The target is a DUF6626 family protein from Sphingomonadaceae.

Target sequence: MIVDDIYTFFRAVGATSSHAQFSVQHMGHSRRYYDYLRCSRAQPNVRAVLRLALTLLDMALDSDLTPDQNRRASGLGKRAFAYVIRRCRPNHPSKR

Starting nanobody, numbered sequentially along the chain: EVQLVESGGGLVQAGGSLRLSCVASGIILGLRMIAWYRQPPGNERDWVATIVGIFEIYADSVKGRFTVSRDNAKNTLYLQMNSLEPEDTATYYCWDWNRAIWGQGTLVTVSS

Co-folded model of the target and the binder:
Amino acid sequence: MIVDDIYTFFRAVGATSSHAQFSVQHMGHSRRYYDYLRCSRAQPNVRAVLRLALTLLDMALDSDLTPDQNRRASGLGKRAFAYVIRRCRPNHPSKR
Amino acid sequence: EVQLVESGGGLVQAGGSLRLSCVASGIILGLRMIAWYRQPPGNERDWVATIVGIFEIYADSVKGRFTVSRDNAKNTLYLQMNSLEPEDTATYYCWDWNRAIWGQGTLVTVSS
Repeated sequence: MIVDDIYTFFRAVGATSSHAQFSVQHMGHSRRYYDYLRCSRAQPNVRAVLRLALTLLDMALDSDLTPDQNRRASGLGKRAFAYVIRRCRPNHPSKR
Repeated sequence: EVQLVESGGGLVQAGGSLRLSCVASGIILGLRMIAWYRQPPGNERDWVATIVGIFEIYADSVKGRFTVSRDNAKNTLYLQMNSLEPEDTATYYCWDWNRAIWGQGTLVTVSS
């Protein structure tokens, strides 16, 4: 699950310290949301994954991270954006 | 008036290559989130590739075979398609998320 790989990376770089912090600060959900996803195997909310993707895009350019960490952030960020794009469909044109 | 115009489609044998272009007018591509979609015969439009900031992002079915790129001087988005398969047969469209507009499409036919 993409969210598990992102959590593991955020732990490794010090971006989060717990499931609860990850849920609230990075995904914008309740303290138990990440635990819920792990237990239920539910698809993560698109908004939550978009927040993670935006953070990873920043980390890919962050000079305080090592080049290896930047590359890992980039790989995860691309996967997270792909998830969002696949779940978002272009809407009917509304140009009037 | 804002327009996206695709070109470069055609008939190609399996294993071949094509390069599609999407020329924008009435807007400046810059760092806009513009994407390639495709519509196989009788099917819905499926996402193919997009650029978001520095990320080039691909659907799993085309990863490693297709490359998306942008030339801001020509206000053009490109899709380089290599190792084409019959399943890649579709009308290819570019889509601008900001203005919610589609291009007219360019037909790609891959023969076996």

All structures and binding outcomes here are computed predictions, with no experiment behind them.

Problem: Is F55N, in the binder's CDR2, predicted to help binding, hinder it, or neither?

Solution: A large hindrance. Phe55 lies against target Leu57, Ala60, Ser74, Gly77, Lys78 and Phe81, whereas the variant finds no reliable pose. Small, polar asparagine probably cannot cover this largely nonpolar helical surface.

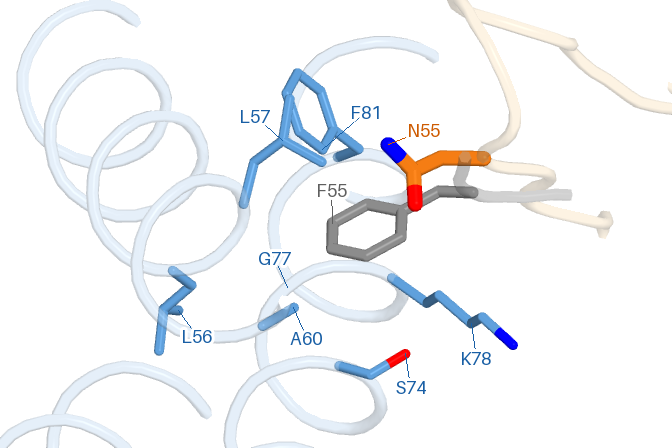
F55N laid onto the earlier pose near target Leu57 and Phe81, with old side chains gray, new ones orange and target residues blue. In every panel, a dashed line is a polar contact in that particular model; the text goes by what most predictions agree on, which may be fewer bonds.

Problem: Is F55Y+I57V, both in CDR2, expected to at least match the running best?

Solution: No, it falls short, and its placement is uncertain. Binder Ile57 originally touches target Lys78, Phe81 and Ala82. Valine shortens that side chain while tyrosine adds a hydroxyl at 55, and this step cannot separate their effects.

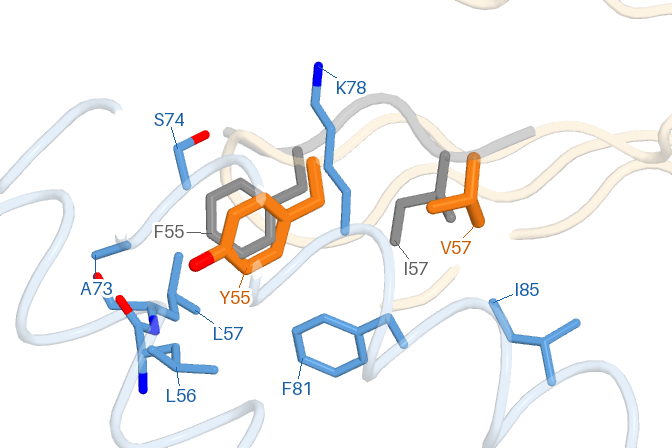
F55Y+I57V near target Leu57, Lys78 and Phe81.

Problem: Briefly, I57P and predicted binding?

Solution: Impairs it greatly. No dependable pose remains. Proline may distort the binder's backbone here, besides giving up isoleucine's reach toward target Lys78, Phe81 and Ala82.

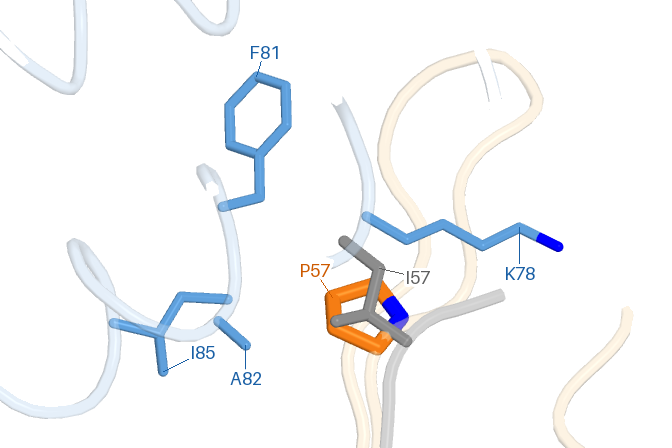
I57P near target Lys78, Phe81 and Ala82.

Problem: What is the predicted verdict on I57V alone?

Solution: Neither help nor hindrance, so the running best stands. Valine keeps target Phe81 and Ala82 and loses Lys78. A smaller branched hydrophobe seems sufficient, which points to tyrosine as the earlier pair's problem.

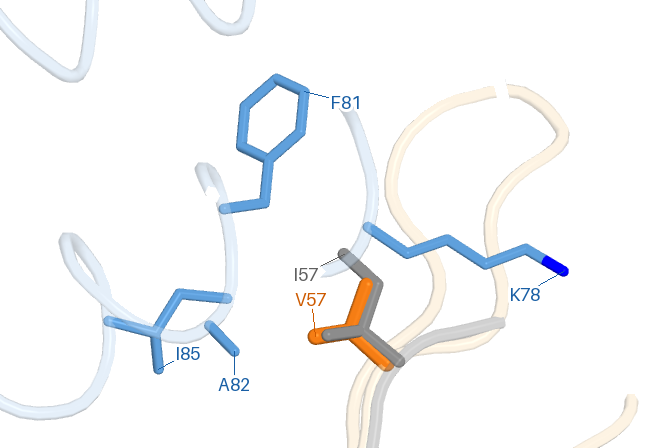
I57V near target Lys78, Phe81 and Ala82.

Problem: Does F55L keep up with the running best in the predictions?

Solution: No, it does worse, with no trustworthy pose. Leucine is hydrophobic, but probably lacks the ring's breadth for spanning target Leu57, Gly77 and Phe81.

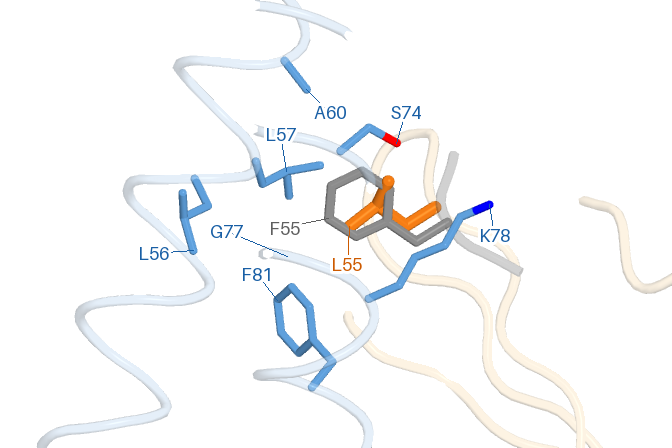
F55L near target Leu57, Gly77 and Phe81.

Problem: In short, what does I28T, in CDR1, do to modelled binding?

Solution: Improves it, and the change is kept. Neither isoleucine nor the more polar threonine touches the target consistently, so contacts do not explain the gain.

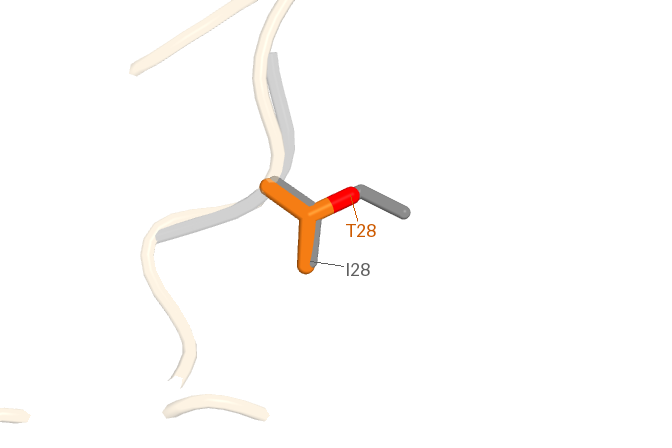
I28T, with the old binder laid onto the new pose and no target residue close enough to draw.

Problem: Is L29D+F55W, in CDR1 and CDR2, a predicted help, hindrance, or neither?

Solution: A help, and both changes carry forward. Trp55 keeps phenylalanine's contacts, adds target Leu56 and hydrogen-bonds to target Ser74, while binder Ile57 loses Ala82. Binder position 29 has no lasting contact before or after. The larger ring with its NH donor is a plausible cause, but Asp29 may contribute.

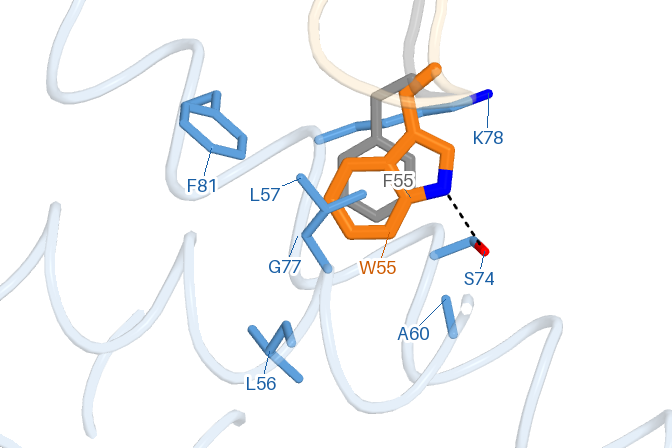
F55W near target Leu56, Ser74 and Phe81.

Problem: Is R32N, in CDR1, expected to hold level with the running best?

Solution: No, it falls short. Neither side chain has a steady target contact, but neighboring binder Met33 loses its packing against target Ile85. Arg32 may help position the loop.

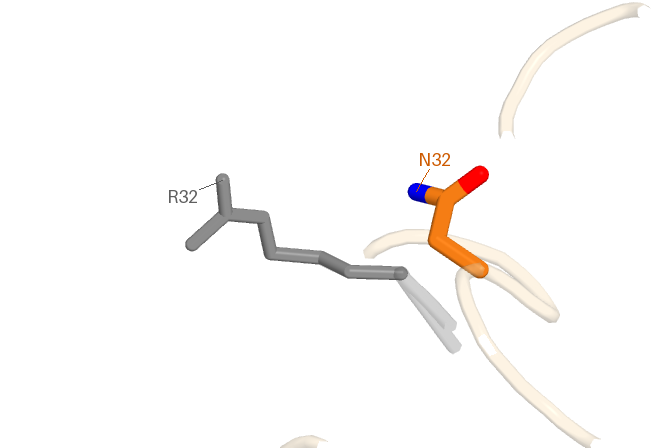
R32N, with no target residue close enough to draw.

Problem: Briefly, E56K, in CDR2, and computed binding?

Solution: Impairs it severely. Both side chains only graze target Lys78, so packing explains little. Reversing the charge may turn attraction to that lysine into repulsion.

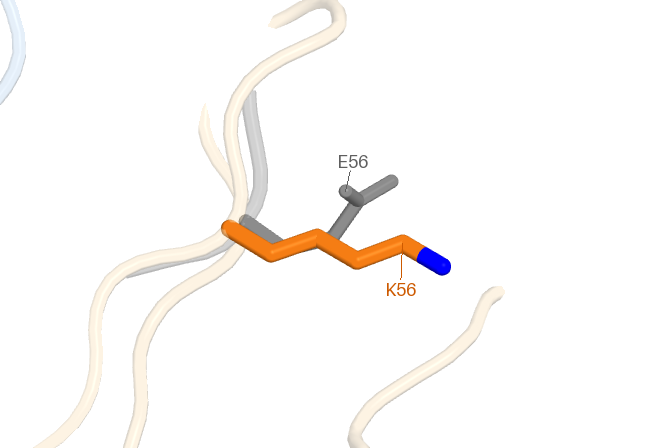
E56K, with no target residue close enough to draw.

Problem: What verdict do the predictions give T50F+W55S, both in CDR2?

Solution: A major hindrance, leaving no reliable pose. Phenylalanine may crowd target Ile85, where binder Thr50 rests, and serine removes the broad ring at 55. Either could be responsible.

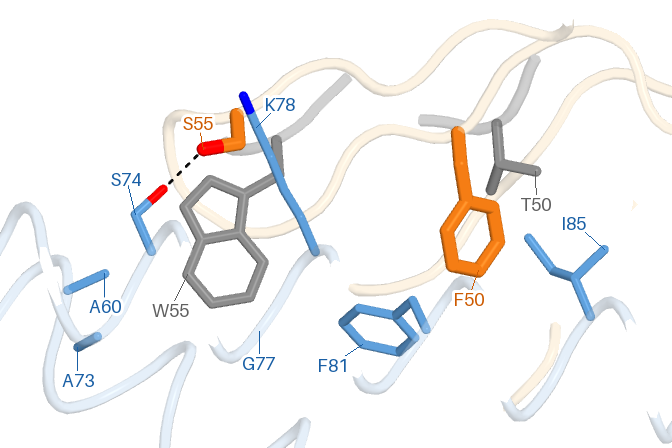
T50F+W55S near target Ser74, Phe81 and Ile85.

Problem: Is I54Q, in CDR2, predicted to be at least as good as the running best?

Solution: Yes, it roughly matches it, but is not kept. Glutamine touches target Leu61 as isoleucine does, suggesting that this position tolerates a polar tip.

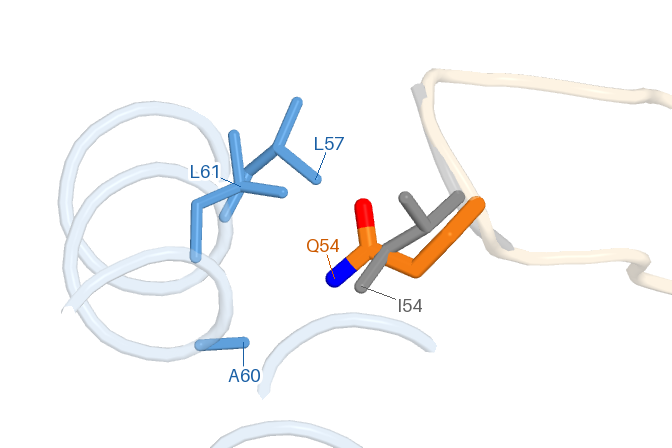
I54Q near target Leu57, Ala60 and Leu61.

Problem: W55Y+I57D and predicted binding?

Solution: Impairs it greatly, and the pose becomes uncertain. Tyrosine replaces the ring bonded to target Ser74, while aspartate puts a charge where isoleucine meets target Lys78 and Phe81. Both could plausibly disturb nonpolar packing.

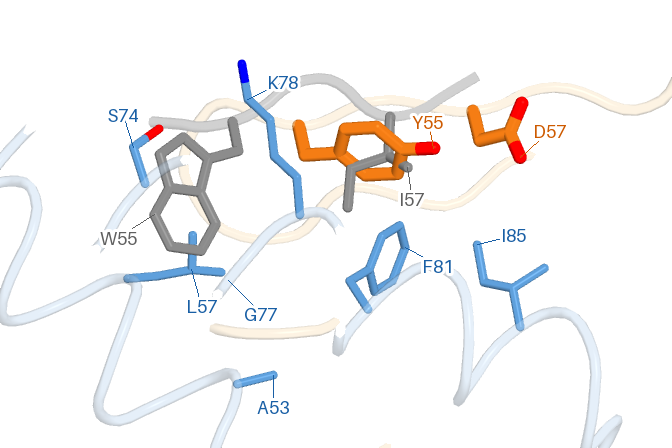
W55Y+I57D near target Ser74, Lys78 and Phe81.

Problem: Should V52W, in CDR2, help modelled binding, hinder it, or neither?

Solution: A large hindrance, with no dependable pose. Compact Val52 sits against target Phe81, where there is probably no room for tryptophan.

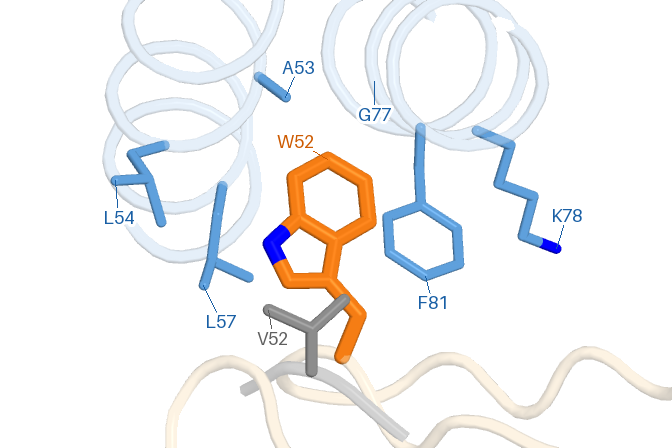
V52W near target Leu57 and Phe81.

Problem: Does I54P reach the standard of the running best in the predictions?

Solution: Yes, it surpasses it and takes its place. Proline keeps target Leu61 and adds target Leu57, while binder framework Arg45 gains contact with target His92. The rigid ring may hold CDR2 in a shape that fits.

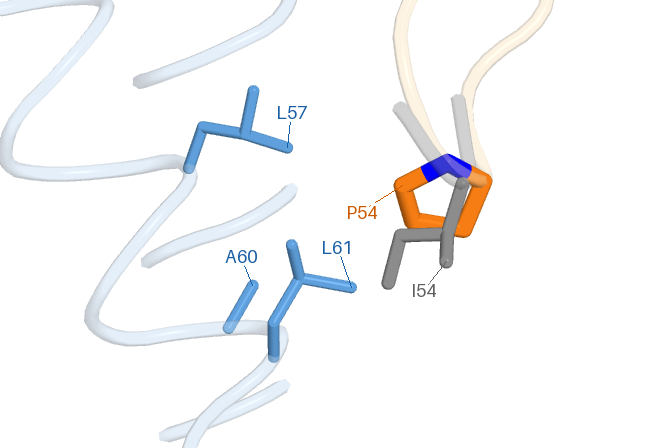
I54P near target Leu57, Ala60 and Leu61.

Problem: Briefly, P54L and expected binding?

Solution: Impairs it sharply. Leucine retains target Leu61 but loses target Leu57. Isoleucine and glutamine also touch only Leu61, so contacts alone hardly explain so large a drop; loop shape may matter.

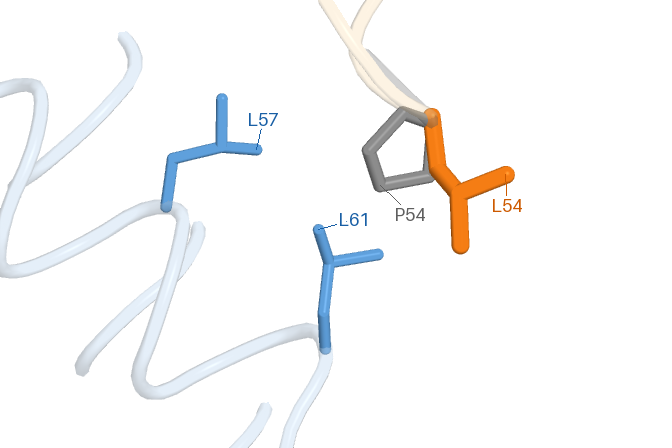
P54L near target Leu57 and Leu61.

Problem: What is the computed verdict on P54I+W55F?

Solution: A hindrance. Restoring the original residues costs position 54 its contact with target Leu57, and position 55 both target Leu56 and the Ser74 hydrogen bond. This fits the earlier gains without apportioning credit.

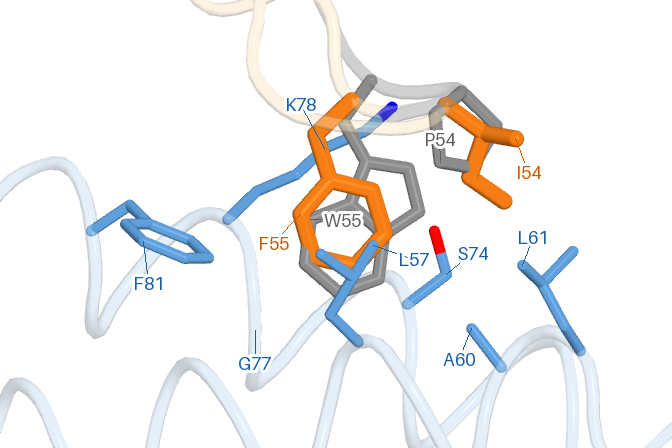
P54I+W55F near target Leu57, Leu61 and Ser74.

Problem: Is W55L predicted to equal or beat the running best?

Solution: No, it falls far short, with no trustworthy pose. Leucine can neither hydrogen-bond to target Ser74 nor, apparently, cover the surface as a ring does.

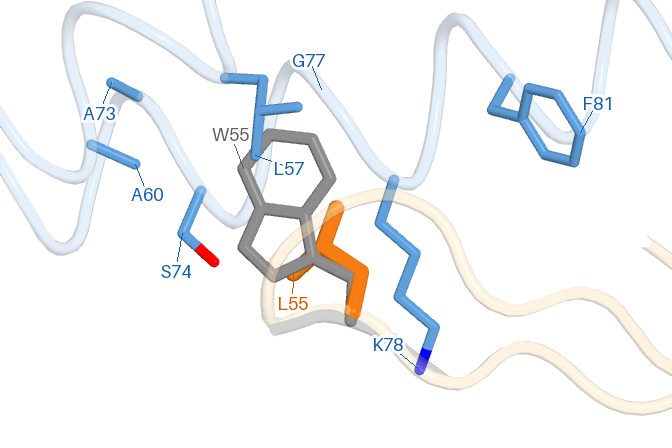
W55L near target Leu57, Ser74 and Phe81.

The overall best carries I28T+L29D+I54P+F55W, and has a confident modelled interface and far better predicted binding than the start.

Final sequence: EVQLVESGGGLVQAGGSLRLSCVASGITDGLRMIAWYRQPPGNERDWVATIVGPWEIYADSVKGRFTVSRDNAKNTLYLQMNSLEPEDTATYYCWDWNRAIWGQGTLVTVSS

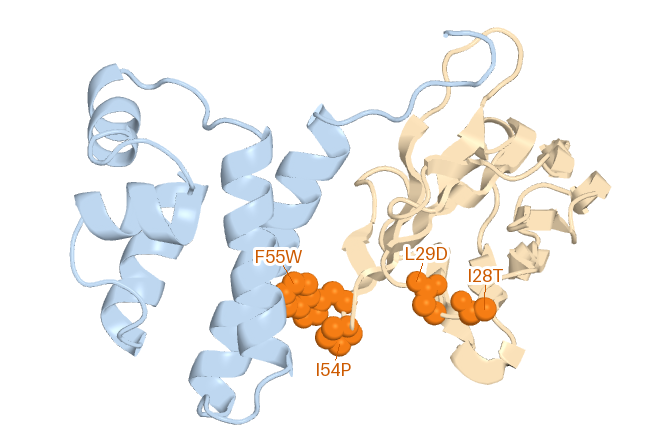
The final complex, with the target pale blue, the binder pale orange and changed side chains as orange spheres.

The predictions favor a broad aromatic at binder position 55, covering the target's helices around Leu57, Gly77 and Phe81. The best design uses tryptophan, which also bonds to target Ser74. Around it, they favor proline at binder position 54 against target Leu57 and Leu61, compact valine at 52, isoleucine or valine at 57, and glutamate at 56 near target Lys78. The binder's Thr28, Asp29 and Arg32 are worth retaining despite lacking steady contacts, though Asp29 is never tested alone.

The rest of the modelled interface is largely unvaried. Binder Met33, Trp47 and Thr50 meet target Ile85, while binder Tyr37, Trp95, Trp97 and Trp102 surround target Pro90. Binder Gln39, Arg45 and Trp102 hydrogen-bond to the target loop at His92, Arg89 and Asn91, respectively.

In the binder, the predictions disfavor smaller nonaromatic residues at 55, tryptophan at 52, leucine at 54, lysine at 56, proline at 57 and asparagine at 32. Tyr55, Phe50 and Asp57 are also suspect, though each appears only alongside another change.